# Designing a minibinder against a Halomonas DUF1311 protein

The target is a DUF1311 domain-containing protein from Halomonas, or possibly one domain of it.

Target sequence: MNYIVGLILTFATLPAFASDTAQDCENAMSTMEINQCAQLELGTAEADMQRYLDAVLNEHEADAALVESIQQAQESWEGYRQAHCDAVYTQWRDGTIRGVMSLSCKKQLTQARTHTLWESFLVTMEGESLLPEPEH

Starting minibinder: MEDKEVLWRDATPSLIAELFRDLKTGKLFFEAYEKKDPGKIFRFDTLEEQDKWLTEKTKGNEDQQFAVKHMVREAKEVIEEVKRQ

In silico complex, binder last:
């Protein structure tokens, strides 16, 4: 048969995933290390926000108008986060740390968004919720 | 003509910090200034003096304080590299 099978097997050569999660961020010192850690922290914050957003959408799934409104708000917030943190990047354009400042900006806004989603849509009138209050 | 070589330069939104080698003596010296007043350049003989100036100028701004700590670490690494050569 044609040997597209060999092309499929080349996916076995992508083991790079095992090497990047071991970054010691408490001891990050170089610009490269600090940037890598800022990227990891942002990724963690984004995964956490997505988890809360998924819970929000599931909790309210029977209310299609509310779900649509929440999704529209989330889309608008994503545009805001990008624009605001682009301004931070511009503010820091002359410094070597500008990328870290932009990534930290996105992390902080993302953590705040997660808390807002929880507070607005996951806390019952009696103070109960399906997920704990986010730590940020 | 200036007889100095820029070894390192970095910035915050409001500050510039530089490390030079004096080409006549080979000695290192430091400068820093506020971007809004670029004609007023402060000179220091040690990184510790530059650090103190930068830290005072950014007091009350957490992001710039973080940047100053990073800048001082970068400059320290450059100084150590120069000493190994």
């Amino acid at each position: 048969m044609n040997y597209i099978v060999g092309l499929i097997l080349t996916f076995a050569t992508l083991p790079a995933f095992a090497s990047d999660t071991a970054q010691d961020c408490e001891n990050a010192m170089s610009t490269m290390e600090i940037n890598q850690c800022a990227q990891l922290e942002l990724g963690t914050a984004e995964a956490d926000m997505q988890r809360y957003l998924d819970a929000v959408l599931n909790e309210h799934e029977a209310d299609a108008a509310l779900v649509e409104s929440i999704q529209q708000a989330q889309e608008s917030w994503e545009g805001y986060r990008q624009a605001h943190c682009d301004a931070v990047y511009t503010q820091w354009r002359d410094g070597t740390i500008r990328g870290v400042m932009s990534l930290s900006c996105k992390k902080q806004l993302t953590q705040a968004r997660t808390h807002t989603l929880w507070e607005s849509f996951l806390v019952t009138m009696e103070g109960e919720s399906l997920l704990p209050e986010p730590e940020h | 003509m200036e007889d100095k070589e820029v070894l390192w330069r970095d910035a915050t939104p409001s500050l510039i910090a530089e490390l030079f080698r004096d080409l006549k003596t080979g000695k290192l010296f430091f400068e820093a200034y506020e971007k809004k007043d670029p004609g007023k350049i402060f000179r220091f003989d040690t990184l510790e003096e530059q650090d103190k100036w930068l830290t005072e100028k950014t007091k009350g701004n957490e992001d710039q304080q973080f940047a100053v700590k990073h800048m001082v670490r970068e400059a320290k690494e450059v100084i150590e590299e120069v000493k190994r050569q």

All structures and outcomes here are computed, so each gain or loss is a prediction rather than a laboratory measurement.

## The strand edge and the facing helix

The first design makes the change A11G in the binder's first strand, where alanine rests against the target's D94. The result is a predicted gain, and it becomes the baseline. G11 forms a backbone-to-backbone hydrogen bond with D94, and the binder's I16 also reaches that residue. Removing the methyl group probably lets the two main chains approach closely enough to pair.

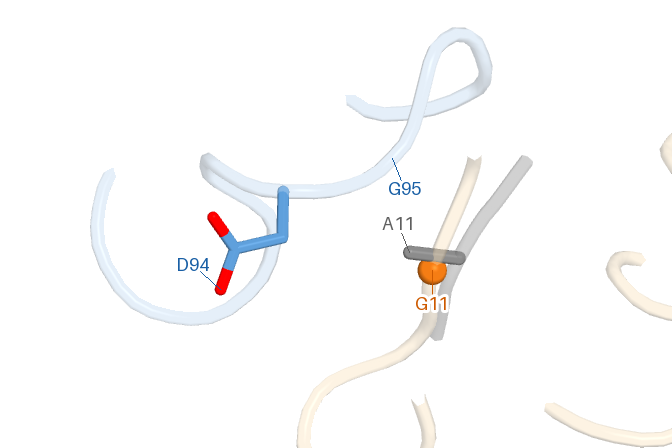
A11G beside the target's D94 and G95, with the old side chain in gray, the new one in orange and target residues in blue. Dashes in these pictures mark polar contacts in a single prediction; only those that persist from model to model count as bonds in the text.

D63E/F66Y alters the binder's second helix, where D63 touches the target's W92 and M101, and F66 meets its I34, I97 and M101. Predicted binding is unchanged, and the baseline stays. E63 keeps both partners, while Y66 keeps I97 and M101 but not I34. Both changes preserve the character of the side chain, which may explain the small effect.

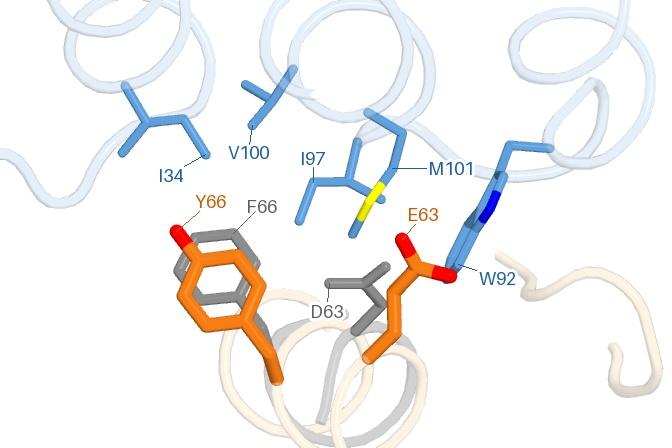
F66Y and D63E with the target's I34, W92, I97, V100 and M101.

In D10N/H70Y, the outgoing aspartate hydrogen-bonds to both the backbone and side chain of the target's T96. The histidine bonds to the target's T31 and touches I97. This design is predicted to bind better and is carried forward. N10 preserves the bonds to T96. Y70 gives up the bond to T31 but lies across T31, I34, T96 and I97 and hydrogen-bonds to the target's N35. A larger ring with a polar tip seems well suited to this mixed surface, although this design alone cannot separate the two changes.

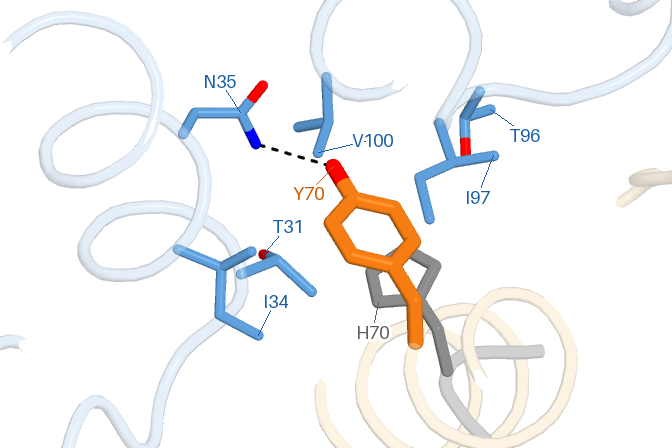
H70Y among the target's T31, I34, N35, T96 and I97.

## The first strand and a nearby loop

V6E replaces a binder valine that has no lasting contact with the target. The change is predicted to be harmless but brings no benefit, and is not kept. E6 also stays clear of the target, so its charge presumably matters little to recognition.

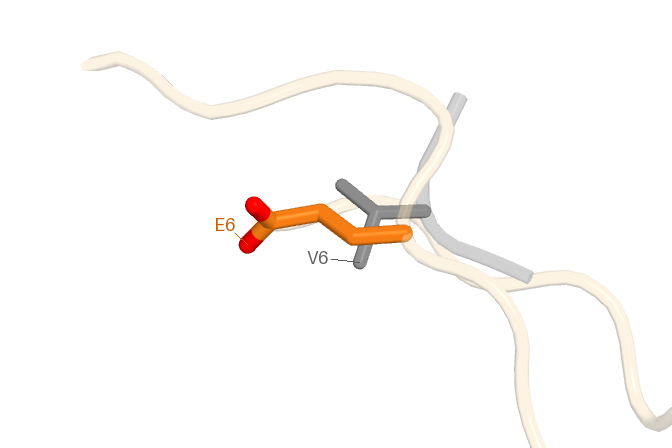
V6E, with no target residue near enough to be drawn.

N10D restores the binder's original aspartate in place of the asparagine bonded to the target's T96. The prediction holds level, and the baseline retains N10. Aspartate makes the same hydrogen bonds, suggesting that reach and shape matter more here than charge. Since this design still carries Y70, it also points to H70Y as the source of the earlier predicted gain.

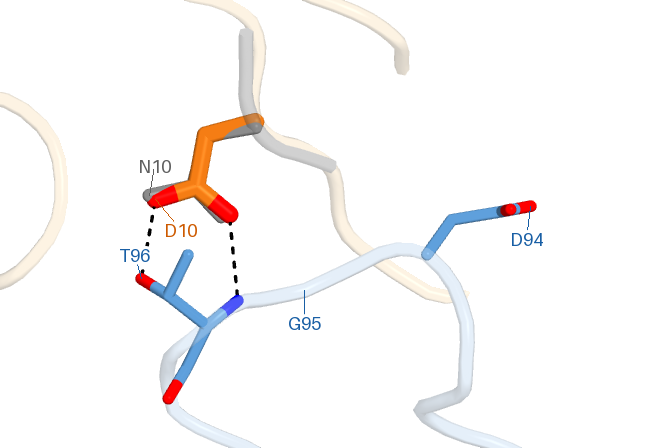
N10D beside the target's D94, G95 and T96.

N10Q/K35R changes that same partner of T96 along with the binder's loop lysine, which forms a salt bridge with the target's D94. A large predicted loss follows, and the pair is dropped. Q10 retains only the bond to the T96 backbone. R35 keeps the salt bridge but sits near the target's R93, another positive charge, and the binder's Y70 trades its bond with N35 for one with T31. An overlong side chain at 10, repulsion at 35, or both could be responsible.

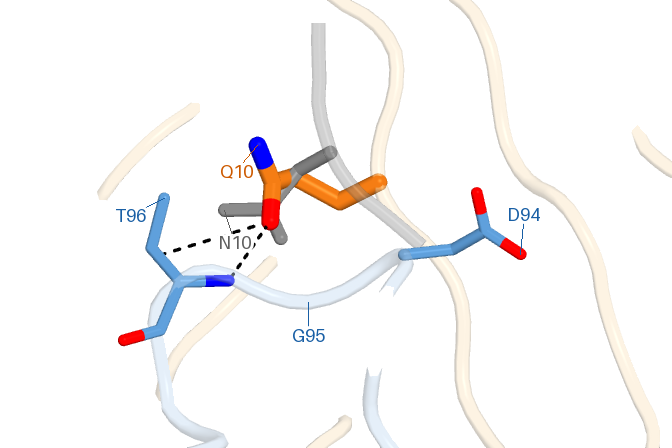
N10Q beside the target's D94, G95 and T96.

## Along the second helix

D63W/F66W puts two tryptophans into the binder. In the baseline, D63 only grazes the target's W92 and M101, while F66 leans on its I97. The pair is predicted to be harmful and is set aside. Yet the contacts broaden: W63 reaches the target's M101, S104 and Q108, and W66 covers I34, I97, V100 and M101. They do not explain the result, which shows that touching more of the target need not improve the prediction.

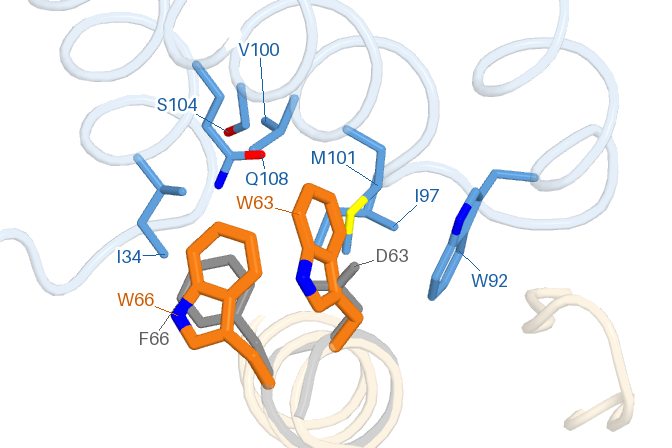
F66W and D63W with the target's I34, W92, I97, V100, M101, S104 and Q108.

N10D/R73Y combines the familiar exchange opposite the target's T96 with a change to the binder's R73, which bonds to the backbone of the target's M29 and lies along M29, S30, T31 and I34. No clear predicted gain or loss emerges, so the baseline stands. D10 again holds T96, while Y73 touches only M29 and S30 and lacks the backbone bond. With N10D already neutral by itself, arginine's extra contacts appear dispensable.

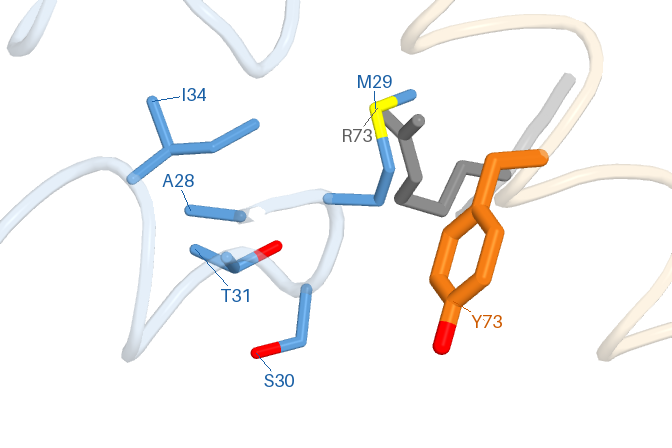
R73Y beside the target's M29, S30, T31 and I34.

Y70N/E74T shortens two binder side chains. Y70 spans the target's T31, I34, T96 and I97 and bonds to N35, while E74 touches T31 and bonds to T96. The design is predicted to bind far worse and is discarded. N70 hydrogen-bonds to both threonines and still meets I97, but loses I34 and N35, and T74 scarcely reaches the target. The binder's E77 also loses its bond to the T31 backbone. The new polar bonds apparently cannot make up for the lost ring and shorter reach, though the share of each change is unknown.

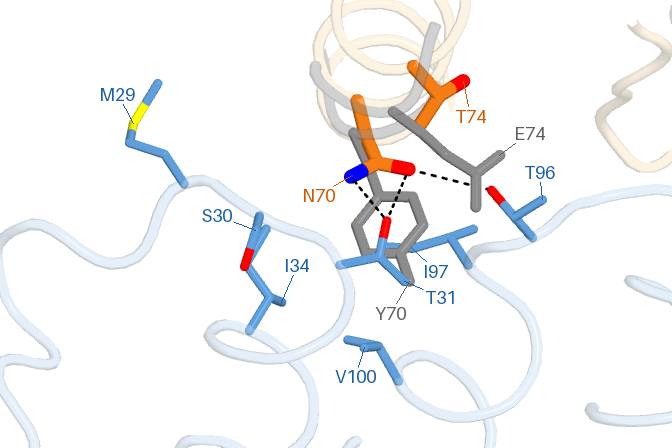
Y70N and E74T with the target's T31, I34, T96 and I97.

Q65E adds a negative charge at a helix position where the binder's glutamine does not engage the target. It is expected neither to help nor to hurt, and is not adopted. The glutamate finds no partner either, a likely reason for the indifference.

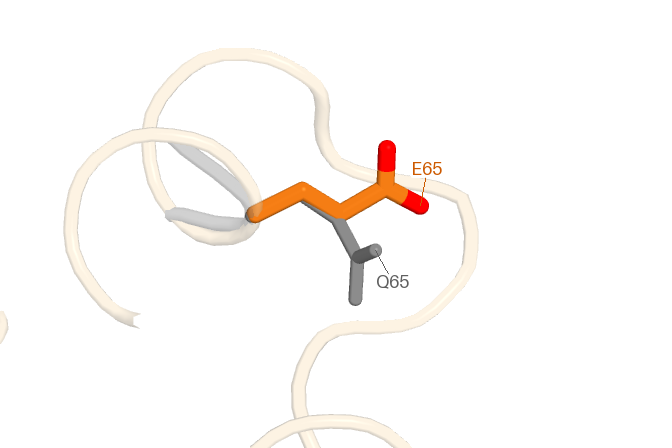
Q65E, with no target residue within drawing distance.

R73K exchanges the binder arginine that runs along the target's M29, S30, T31 and I34 for another basic residue. This is predicted to be harmless, with no advantage over the baseline, which remains. K73 keeps the M29 backbone bond and the I34 contact while releasing S30 and T31. As with tyrosine, the position seems to tolerate a smaller footprint.

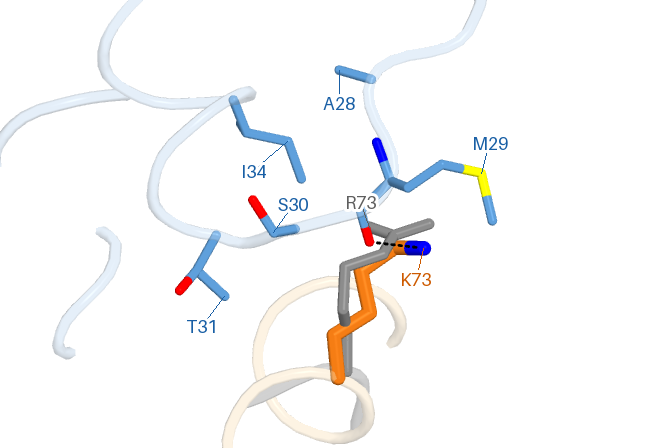
R73K beside the target's M29, S30, T31 and I34.

## The tryptophan flank and the two threonines

Q64E/R73Q changes the binder glutamine resting on the target's W92, together with the arginine bonded to the target's M29 backbone. The combination is predicted to be helpful and becomes the new baseline. E64 still touches W92, and Q73 lies against M29, S30 and T31 without the backbone bond or the I34 contact. No new interaction accounts for the gain. Both changes make the binder more negative, which is hard to link to this acidic target, and neither can be credited alone.

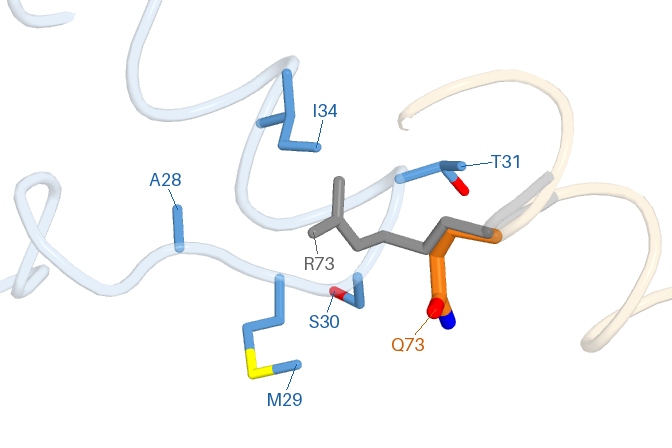
R73Q beside the target's M29, S30, T31 and I34.

D63P replaces a binder aspartate that contacts the target's W92. The predicted effect is negligible, and D63 is retained. Proline keeps the contact with the tryptophan. Although it often disrupts helices, it is usually accommodated in their first turn, which is probably the situation here.

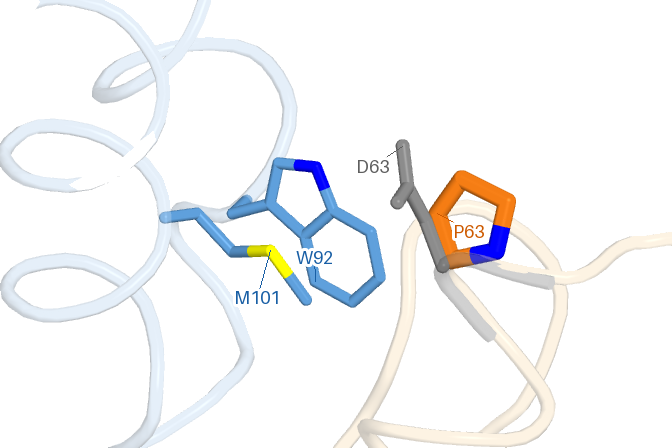
D63P with the target's W92 and M101.

In E64S/F66Y, the binder's glutamate starts out against the target's W92 and its phenylalanine against I97. Binding is predicted to stay about the same, and the baseline is unchanged. S64 only brushes W92, whereas Y66 maintains the I97 contact. Glutamate thus seems inessential at 64, and an added hydroxyl again appears acceptable at 66.

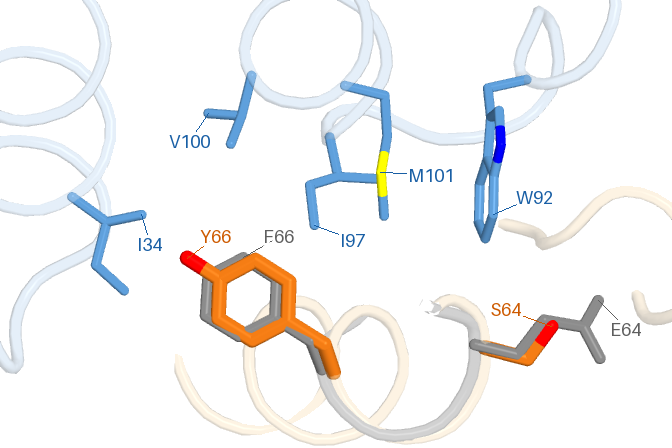
F66Y and E64S with the target's I34, W92, I97, V100 and M101.

K35L/Y70V substitutes aliphatic residues for the binder lysine paired with the target's D94 and the tyrosine that covers its T31, I34, T96 and I97 and bonds to N35. The predicted loss is large, and neither change is kept. L35 cannot form a salt bridge and hardly meets D94, while V70 reaches only I97. Either loss could matter, but this is the second steep predicted decline to involve a small residue at 70.

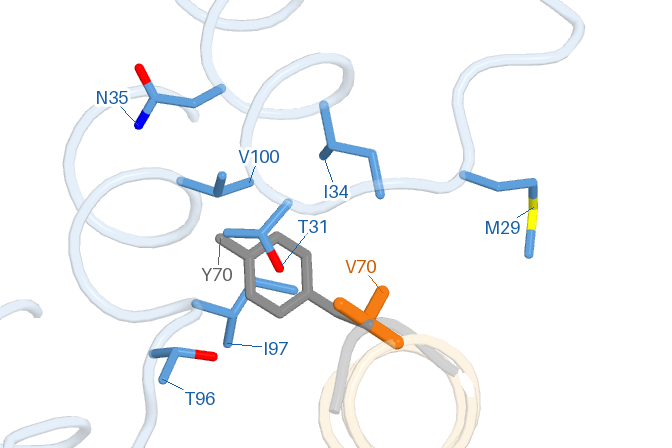
Y70V among the target's T31, I34, N35, T96 and I97.

G11K/E77T affects two hydrogen-bonding sites. The binder's G11 pairs with the backbone of the target's D94, and its E77 bonds to both the backbone and side chain of the target's T31. The pair is expected to hurt severely and is abandoned. K11 touches D94 but forms neither the backbone bond nor a salt bridge, and the binder's I16 and K35 lose close contact with D94. T77 makes no lasting contact. Like alanine, lysine probably holds the main chains apart, although the lost bonds to T31 may contribute too.

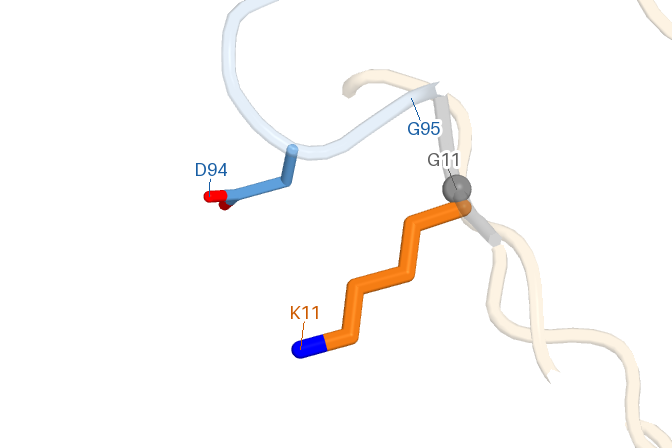
G11K beside the target's D94 and G95.

E64K/Y70W reverses the charge of the binder residue touching the target's W92 and enlarges the ring that spans T31, I34, T96 and I97 and bonds to N35. This design is predicted to bind worse, so the baseline holds. K64 makes only glancing contact with W92. W70 adds the target's V100 and a hydrogen bond to T96 but loses N35, and the binder's Q73 slips away from M29 and S30. The bulkier ring may displace its neighbors, or the positive charge at 64 may be unfavorable.

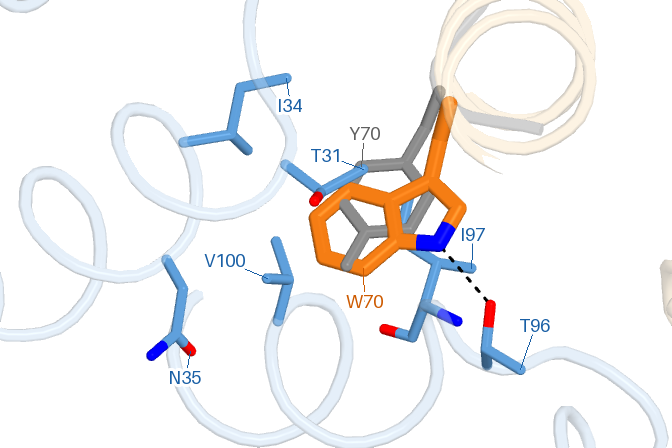
Y70W among the target's T31, I34, N35, T96, I97 and V100.

## What the target asks of a binder

The best design overall carries D10N/A11G/Q64E/H70Y/R73Q. It is predicted to bind far better than the starting minibinder, and its interface is modelled with confidence.

Final sequence: MEDKEVLWRNGTPSLIAELFRDLKTGKLFFEAYEKKDPGKIFRFDTLEEQDKWLTEKTKGNEDEQFAVKYMVQEAKEVIEEVKRQ

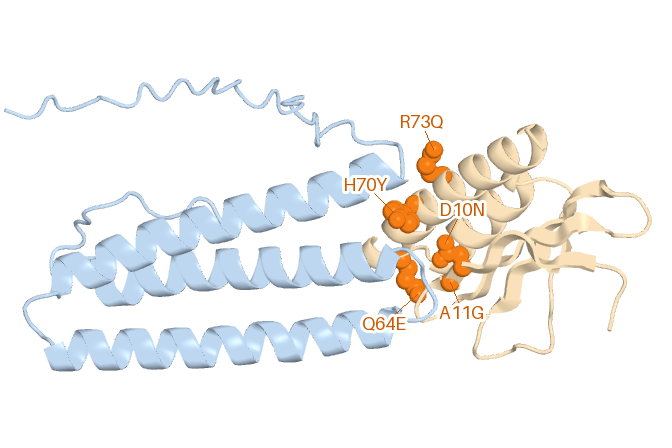
The final complex, with the target in pale blue, the binder in pale orange and side chains that differ from the start as orange spheres.

At the target's D94–T96 loop, the predictions favor a close approach by the binder's first strand. Glycine at 11 allows backbone pairing with D94, a short asparagine or aspartate at 10 bonds to T96, and lysine at 35 supplies a salt bridge to D94.

On the binder's second helix, they favor tyrosine at 70, with its ring across the target's T31, I34, T96 and I97 and its hydroxyl at N35. Glutamates at 74 and 77 have the reach to bond to T96 and T31, while phenylalanine or tyrosine at 66 covers I97. The binder's T12, P13, D63, E64 and A67 surround the target's W92. E64 and Q73 are favored as a pair, though both positions accept some alternatives, as does 63. Positions 6 and 65 lie outside the interface and tolerate glutamate.

The predictions argue against a side chain at 11, a smaller or bulkier replacement for Y70, shortened residues at 74 and 77, glutamine at 10, replacing K35, lysine at 64, and paired tryptophans at 63 and 66. Most of these warnings come from double changes, so they apply most firmly to the combinations tried.